# An antibody Fv against a cyanobacterial ComFB family protein

The starting design was an Fv set against a largely helical face of a late competence development ComFB family protein from Cyanobacteriota. All structures and binding effects described here came from computation rather than experiment.

Target sequence: MSFINKPVPHYLNAMEQLAIEEIEQQLEKLPKNIAQSINKHEAIAYTLNRLPPLYATTLEGYSWQQQRARETLKDLISKAASWGIKAAQRKRKACSYGSATTF

Starting Fv: VH: QVQLQETGGGLVQPGASMKLSCKASGFTSTTYDFYWVRQRPGQGLEWVAWIPTDFDTADYNDKVKGRATITRDTSSNTAYLQMSSLTSEDTAVYYCARENLYITYWGQGTTVTVSS VL: DIVLTQTPLTLPVSPGQRATISCRASQSLSGTSASFLQWYQQKPGQPPKLLVYWVSKLASGVPARFSGSGSGTDFTLTIHPVEPEDFATYFCQQADSTPYTFGGGTKLEIK

This is the structural model for those sequences.
Amino acid sequence: MSFINKPVPHYLNAMEQLAIEEIEQQLEKLPKNIAQSINKHEAIAYTLNRLPPLYATTLEGYSWQQQRARETLKDLISKAASWGIKAAQRKRKACSYGSATTF
Amino acid sequence: QVQLQETGGGLVQPGASMKLSCKASGFTSTTYDFYWVRQRPGQGLEWVAWIPTDFDTADYNDKVKGRATITRDTSSNTAYLQMSSLTSEDTAVYYCARENLYITYWGQGTTVTVSS
Amino acid sequence: DIVLTQTPLTLPVSPGQRATISCRASQSLSGTSASFLQWYQQKPGQPPKLLVYWVSKLASGVPARFSGSGSGTDFTLTIHPVEPEDFATYFCQQADSTPYTFGGGTKLEIK
Repeated sequence: MSFINKPVPHYLNAMEQLAIEEIEQQLEKLPKNIAQSINKHEAIAYTLNRLPPLYATTLEGYSWQQQRARETLKDLISKAASWGIKAAQRKRKACSYGSATTF
Repeated sequence: QVQLQETGGGLVQPGASMKLSCKASGFTSTTYDFYWVRQRPGQGLEWVAWIPTDFDTADYNDKVKGRATITRDTSSNTAYLQMSSLTSEDTAVYYCARENLYITYWGQGTTVTVSS
Repeated sequence: DIVLTQTPLTLPVSPGQRATISCRASQSLSGTSASFLQWYQQKPGQPPKLLVYWVSKLASGVPARFSGSGSGTDFTLTIHPVEPEDFATYFCQQADSTPYTFGGGTKLEIK
């Protein structure tokens, strides 16, 4: 089965899209040379590790969780994204772990 | 039930080294960052060192750079602070703290006294 | 580094009165909707205790007589009415950028 035809999981974490959106918005506010030096996947992973998961098994549940999180968790998501970007930036300065075995 | 317990303080001679430990327990997540914050007698709070749980890059106050090392052992949920070339300026209560974005948990502190 | 300047250094007040403590940042503390500024209480021989996070949100178990406000560079902690157990030193702390820094403290004293 190719990645193009891979089935959608029966459960999704509604927090993932919100974290990605916030990280992308914050990266756009940085100087271009700094933003390009940041590994986005590392920033997303670090950010998600500091946010509560919001798993849902239906599209309606997923949409409801996202809407509620946008209304009630905006400040939490924003702070976690800022921290994740800083963590990804600092990790690159210290070592090249991101160049090792990845998915 | 959240607890932070510092150990390793005491009387040390100028020029000596020390190693402080901070054991964390009762936390539901291991993604909290460790901080060392000190308070000199009669003075305010001063950040010393920081290390995130997620990776091994640390940051330090300029006053201790080059002579301080913060490390962590994620399997025991413990952070360490080693400092060398101690002077009387390093005499303080050293607090361990943990933060996940906004919540800071503090230990009871361990006193380091640098005197001849 | 962001410098936090607290005023006054010492604040004498009688129980039952209002206490207002100021914290000024050397640069704007800008978040998306709120600044990331905390307030801590410290009594002699004890570690700091979190009172307020993100400018105005009360930590769990903190009485409603504590409140925080402010934006940009100017933030306040208000205690009304002051109770006998509130005589302590208060610190602000910013979490907008590393290194996180602390104000110099304000000692609330019985008048």

Numbering is sequential along each chain, with no antibody scheme applied. Binder residues are marked VH or VL, and unmarked residues belong to the target.

VH D33 and VH D54 formed salt bridges with R50, while VH F55 lay against Y46 and A87. VH W50, VH L101 and VL T98 gathered around W83. Further along, VL F36 met K79 and VL W54 met L76.

## The VH loops around Y46, R50 and R90

The first candidate combined VH S29L, VH T53S and VL A34S. VH S29 had no consistent target contact, VH T53 grazed R50, and VL A34 grazed D75. The result was a large predicted loss. No reliable pose emerged, and the faint original contacts did not explain why.

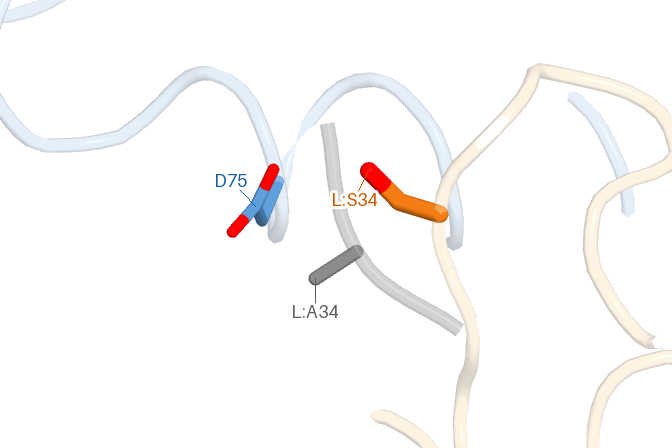
VL A34S near D75, overlaid on the earlier pose, with the old side chain gray, the new one orange and target residues blue. Dashes in these pictures mark polar contacts in a single prediction; a bond that most other predictions lack is treated as absent in the text.

Next came VH P52R, VH T53V and VL T98H, replacing light contacts with Y46 and R50 and a firmer one with W83, respectively. The modelled interaction got much weaker, and the Fv could not be placed with confidence. A long cation near R50 may have been unwelcome, as may losing proline's backbone constraint.

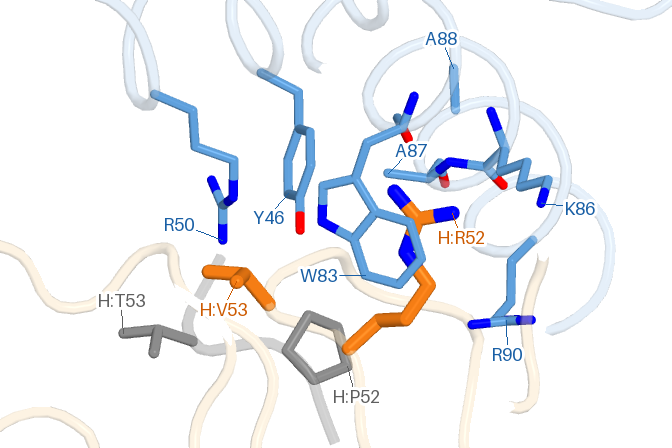
VH P52R and VH T53V, overlaid on the earlier pose, with Y46, R50 and W83 among the target residues shown.

VH F55L and VH L101A changed two hydrophobic residues, the first resting on Y46 and A87, the second on R50, A80 and W83. This candidate was predicted to bind far worse. Its pose was uncertain, but shrinking both side chains plausibly left too much nonpolar surface uncovered.

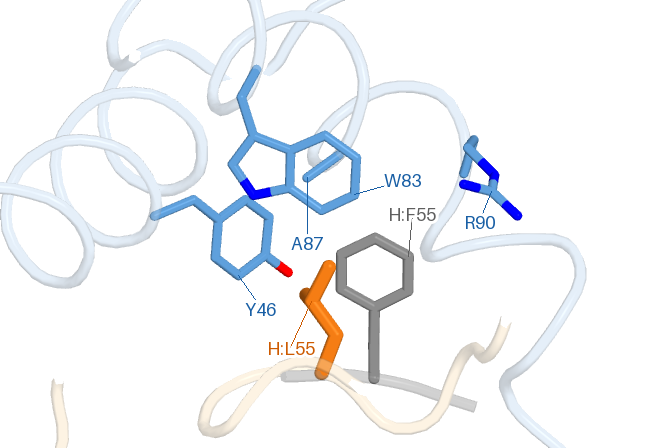
VH F55L with target Y46, W83, A87 and R90.

VH T57D came paired with VH D59Y. The threonine had brushed R90, K91 and A94, and the aspartate had brushed R90. A predicted loss followed, with no dependable pose. Moving the negative charge along this basic loop may have misplaced it, or the tyrosine may have fit poorly.

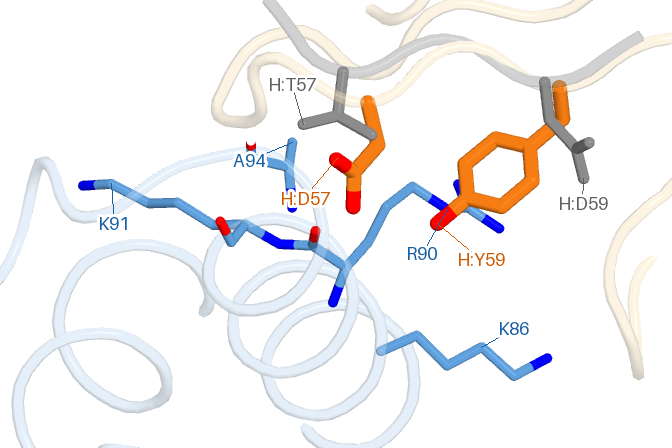
VH T57D and VH D59Y, overlaid on the earlier pose, near K86, R90, K91 and A94.

Another candidate changed the same threonine with VH T57V, adding VL S97D and VL T98F. VL S97 had only skimmed K86, while VL T98 sat against W83. Here the modelled interaction got stronger, and all three mutations entered the working design. VH V57 leaned on R90, VL D97 formed a salt bridge with K86, and VL F98 reached both W83 and R90. VL A34 also settled against D75. Charge pairing and nonpolar cover for the arginine's long side chain probably helped, though their shares could not be separated.

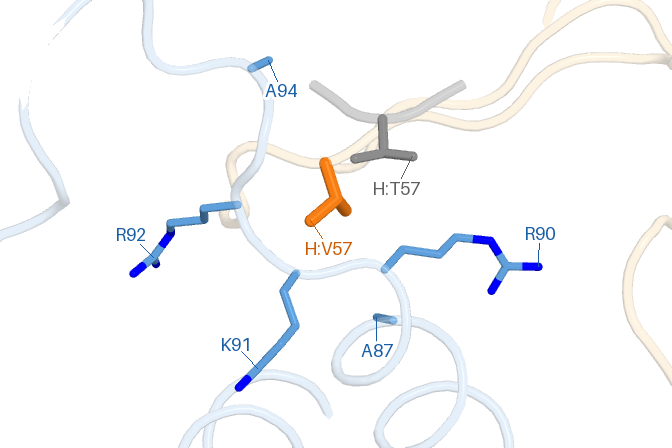
VH T57V beside A87, R90, K91, R92 and A94.

VH V57D and VL F36Q then put polar groups where valine had touched R90 and phenylalanine had touched K79. The predicted loss was large, and the binding mode was unresolved. Arginine and lysine have hydrocarbon stems, so removing nonpolar neighbors may have cost more than any new polar contact could repay.

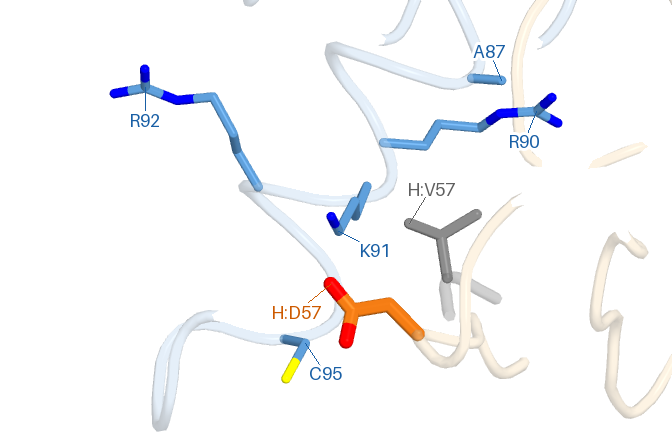
VH V57D with target A87, R90, K91, R92 and C95.

In the next pair, VH F55M replaced a ring now touching E42, Y46 and A87, and VH E99L replaced a glutamate with no regular target partner. This brought a predicted gain, and both mutations were kept. VH M55 retained the ring's contacts and added A88, while VH L99 still had no partner. VL T32 gained a hydrogen bond to D75, although VL A34 lost its packing there and VH L101 left K79. Flexible methionine may have followed the helix surface better, and removing a possibly buried charge could also have helped.

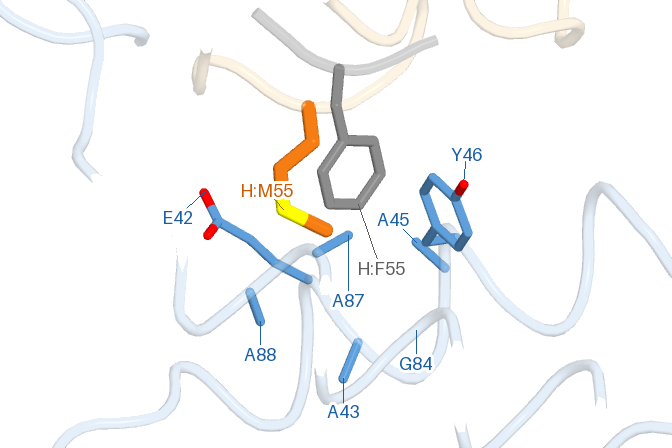
VH F55M among target residues including E42, Y46, A87 and A88.

## The D75–W83 helix and the C-terminal tail

VH Y102R changed a residue with no lasting target contact, and VL S33M changed one hydrogen-bonded to D75. The pair was predicted to bind worse than the working design. VH R102 found no partner, VL M33 held D75 through its backbone, and VH A58 lost contact with K93. Losing the serine hydroxyl was one possible cost, and adding positive charge near a basic surface was another.

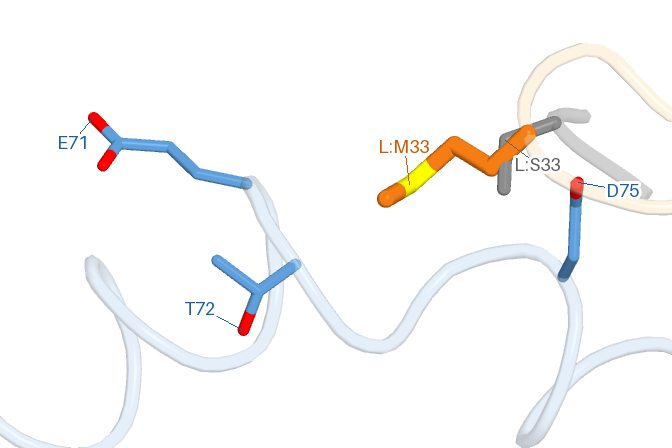
VL S33M near E71, T72 and D75, with the old binder overlaid on the new pose.

VH D56Y and VL F98W introduced larger side chains. VH D56 had shared a backbone hydrogen bond with K93, and VL F98 had spanned W83 and R90. The modelled interaction became far weaker. The pose shifted, with VH Y56 meeting Y97 and A100 in the target's tail and VH I51 also reaching Y97. VL W98 kept only R90, while VH W50, VH M55 and VH V57 lost A87, A88 and R90, respectively. The tail contacts apparently made a poor trade for the established packing.

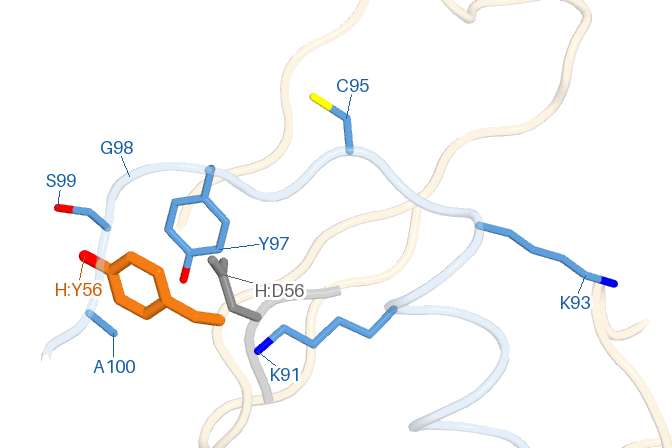
VH D56Y beside the target's tail, including K93, Y97 and A100.

Neither residue changed by VH Y102W and VL D96V had a persistent target contact at this stage. Together they gave a predicted loss. VH W102 remained unengaged, and the backbones of VL V96 and VL A95 bonded to K79, with VL A95 giving up its hydrogen bond to W83. That exchange, or the removal of an acid near lysines, may have been responsible.

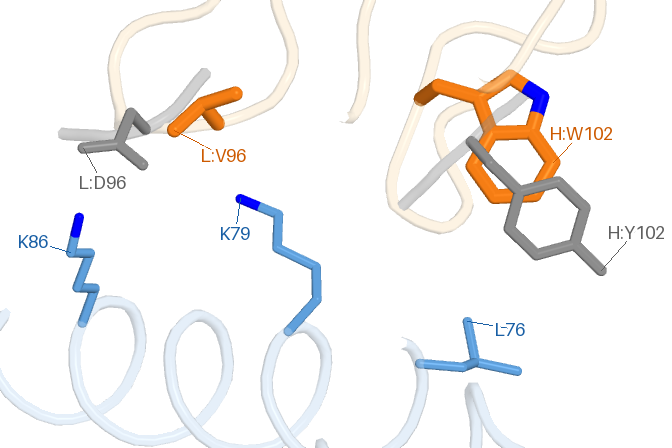
VL D96V and VH Y102W with target L76, K79 and K86.

VH Y102T altered the same unengaged tyrosine, and VL F98L replaced the ring between W83 and R90. This candidate was predicted to bind much worse. VH T102 made no consistent contact, VL L98 touched only R90, and the backbone bond between VH D56 and K93 disappeared. As with tryptophan at VL 98, W83 lost a neighbor without gaining another, which probably mattered.

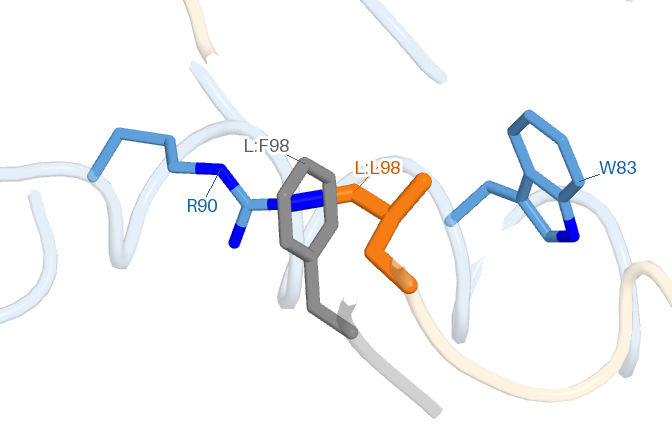
VL F98L with target W83 and R90.

## The R50 site and the flanking VL loops

VH D33M, VH D54G and VL Y100L were tried together. Both aspartates had formed salt bridges with R50, VH D33 also hydrogen-bonding to Y46 and VH D54 to N49, while VL Y100 had rested against W83. A large predicted loss resulted, and no credible pose remained. Stripping R50 of its acidic partners was the likeliest cause, though the missing ring could have contributed.

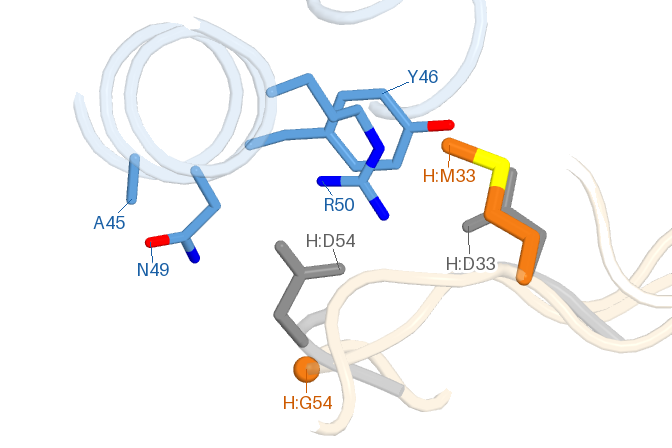
VH D33M and VH D54G, overlaid on the earlier pose, beside A45, Y46, N49 and R50.

VH A58S and VL A95L replaced two alanines. VH A58 had shared a backbone hydrogen bond with K91 and touched K93, and the VL A95 backbone had bonded to W83. The candidate was predicted to bind better and became the working design. Both backbone bonds survived, though VH S58 no longer touched K93. VL L95 and VH L99 now pressed against W83 as VL F98 drew away from it, and VH L101 reached L76 and K79. Fuller hydrophobic enclosure of W83 was a reasonable explanation, but the serine's effect was not isolated.

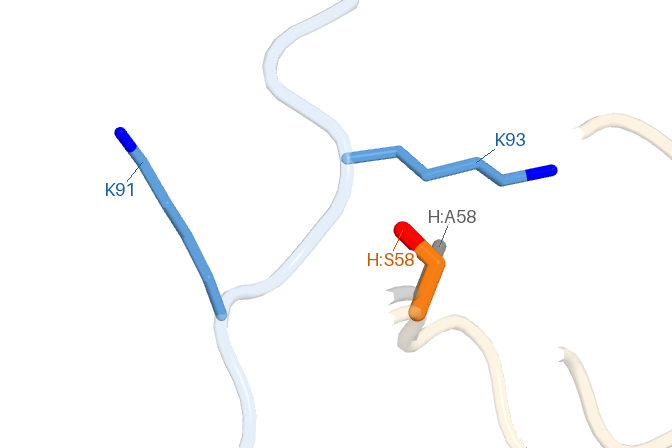
VH A58S next to K91 and K93.

VH D54N, VL T32D and VL L95Y followed. The old residues had engaged N49 and R50, hydrogen-bonded to D75, and contacted W83, respectively. The modelled interaction weakened sharply, leaving no trustworthy pose. Neutralizing a partner of R50, placing an acid beside D75 and crowding W83 were all plausible causes.

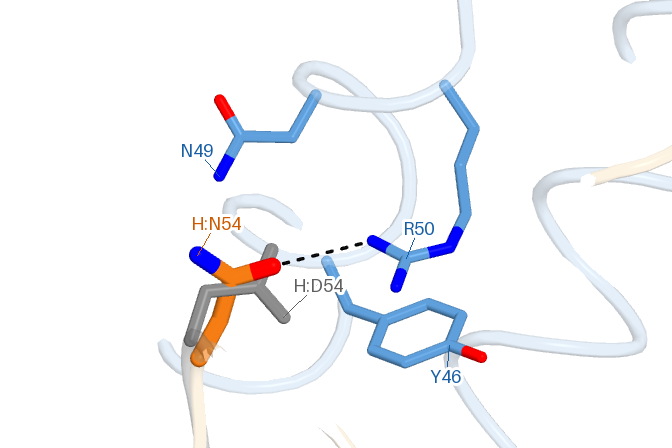
VH D54N with target Y46, N49 and R50.

VH D54E lengthened the acid bonded to N49 and R50, while VL S30G changed a serine hydrogen-bonded to K79. The outcome was a predicted loss. VH E54 kept both interactions and added contact with Y46, and VH S58 picked up K93, but VL G30 only grazed K79. The missing hydroxyl or a looser loop therefore seemed the likelier cost, although glutamate could not be ruled out.

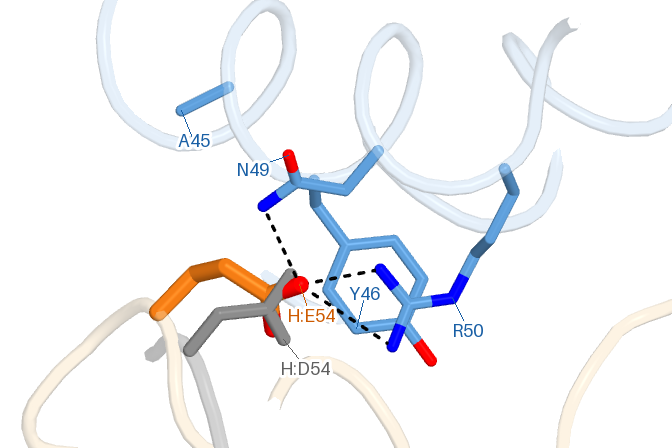
VH D54E with target A45, Y46, N49 and R50.

VH D33N and VH D54Y replaced the acids bridging R50 and bonding to Y46 and N49, while VL A34T changed a residue whose backbone bonded to D75. Predicted binding was far worse, and the placement of the Fv was unreliable. This again suggested that R50 needed negative charge nearby.

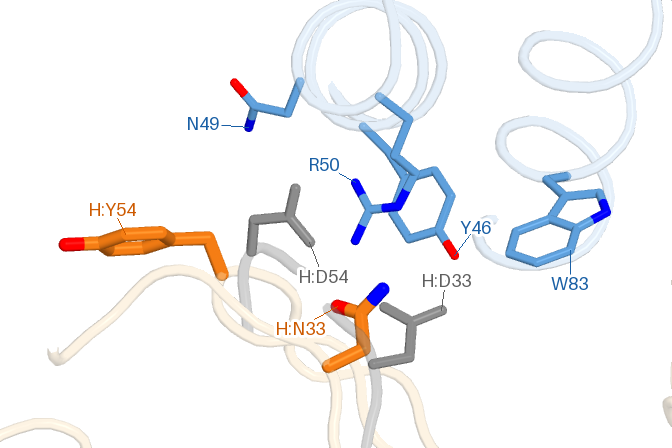
VH D54Y and VH D33N, overlaid on the earlier pose, near Y46, N49, R50 and W83.

## The whole interface

The best design overall carried VH F55M, VH T57V, VH A58S, VH E99L, VL A95L, VL S97D and VL T98F. It showed a large predicted gain over the start, with moderate confidence in the modelled interface.

Final Fv: VH: QVQLQETGGGLVQPGASMKLSCKASGFTSTTYDFYWVRQRPGQGLEWVAWIPTDMDVSDYNDKVKGRATITRDTSSNTAYLQMSSLTSEDTAVYYCARLNLYITYWGQGTTVTVSS VL: DIVLTQTPLTLPVSPGQRATISCRASQSLSGTSASFLQWYQQKPGQPPKLLVYWVSKLASGVPARFSGSGSGTDFTLTIHPVEPEDFATYFCQQLDDFPYTFGGGTKLEIK

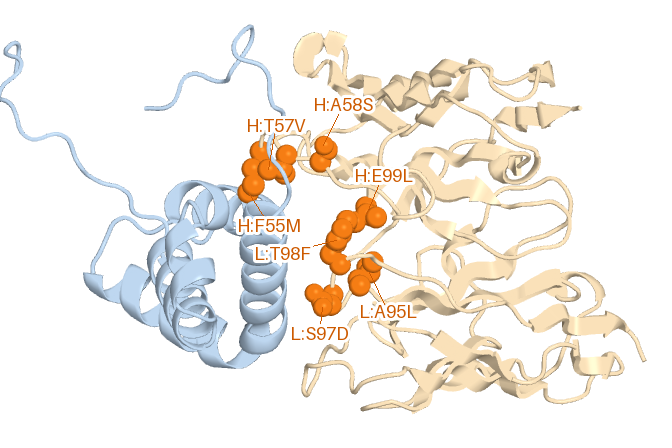
The final complex, with the target pale blue, the binder pale orange and side chains that differ from the start as orange spheres.

Since mutations always came in groups, the preferences at individual positions remain inferences. The predictions favored acids matched to the target's basic residues: VH D33 and VH D54 at R50, and VL D97 at K86. In the final model, VL D96, VH D59 and VH D56 also paired with K79, R90 and K93, respectively.

Between those charges, they favored well-fitted hydrophobic side chains. Leucines at VH 99, VH 101 and VL 95 surrounded W83 along with VL Y100. VH M55 covered Y46, A87 and A88, VH V57 and VL F98 lay against R90, and VL F36 met L76 and K79. Small hydroxyl side chains at VL 30, 32 and 33 suited hydrogen bonding to K79 and D75.

The predictions argued against neutralizing the partners of R50, putting aspartate at VH 57 or beside D75, thinning the packing around W83, and trading helix contacts for the target's tail.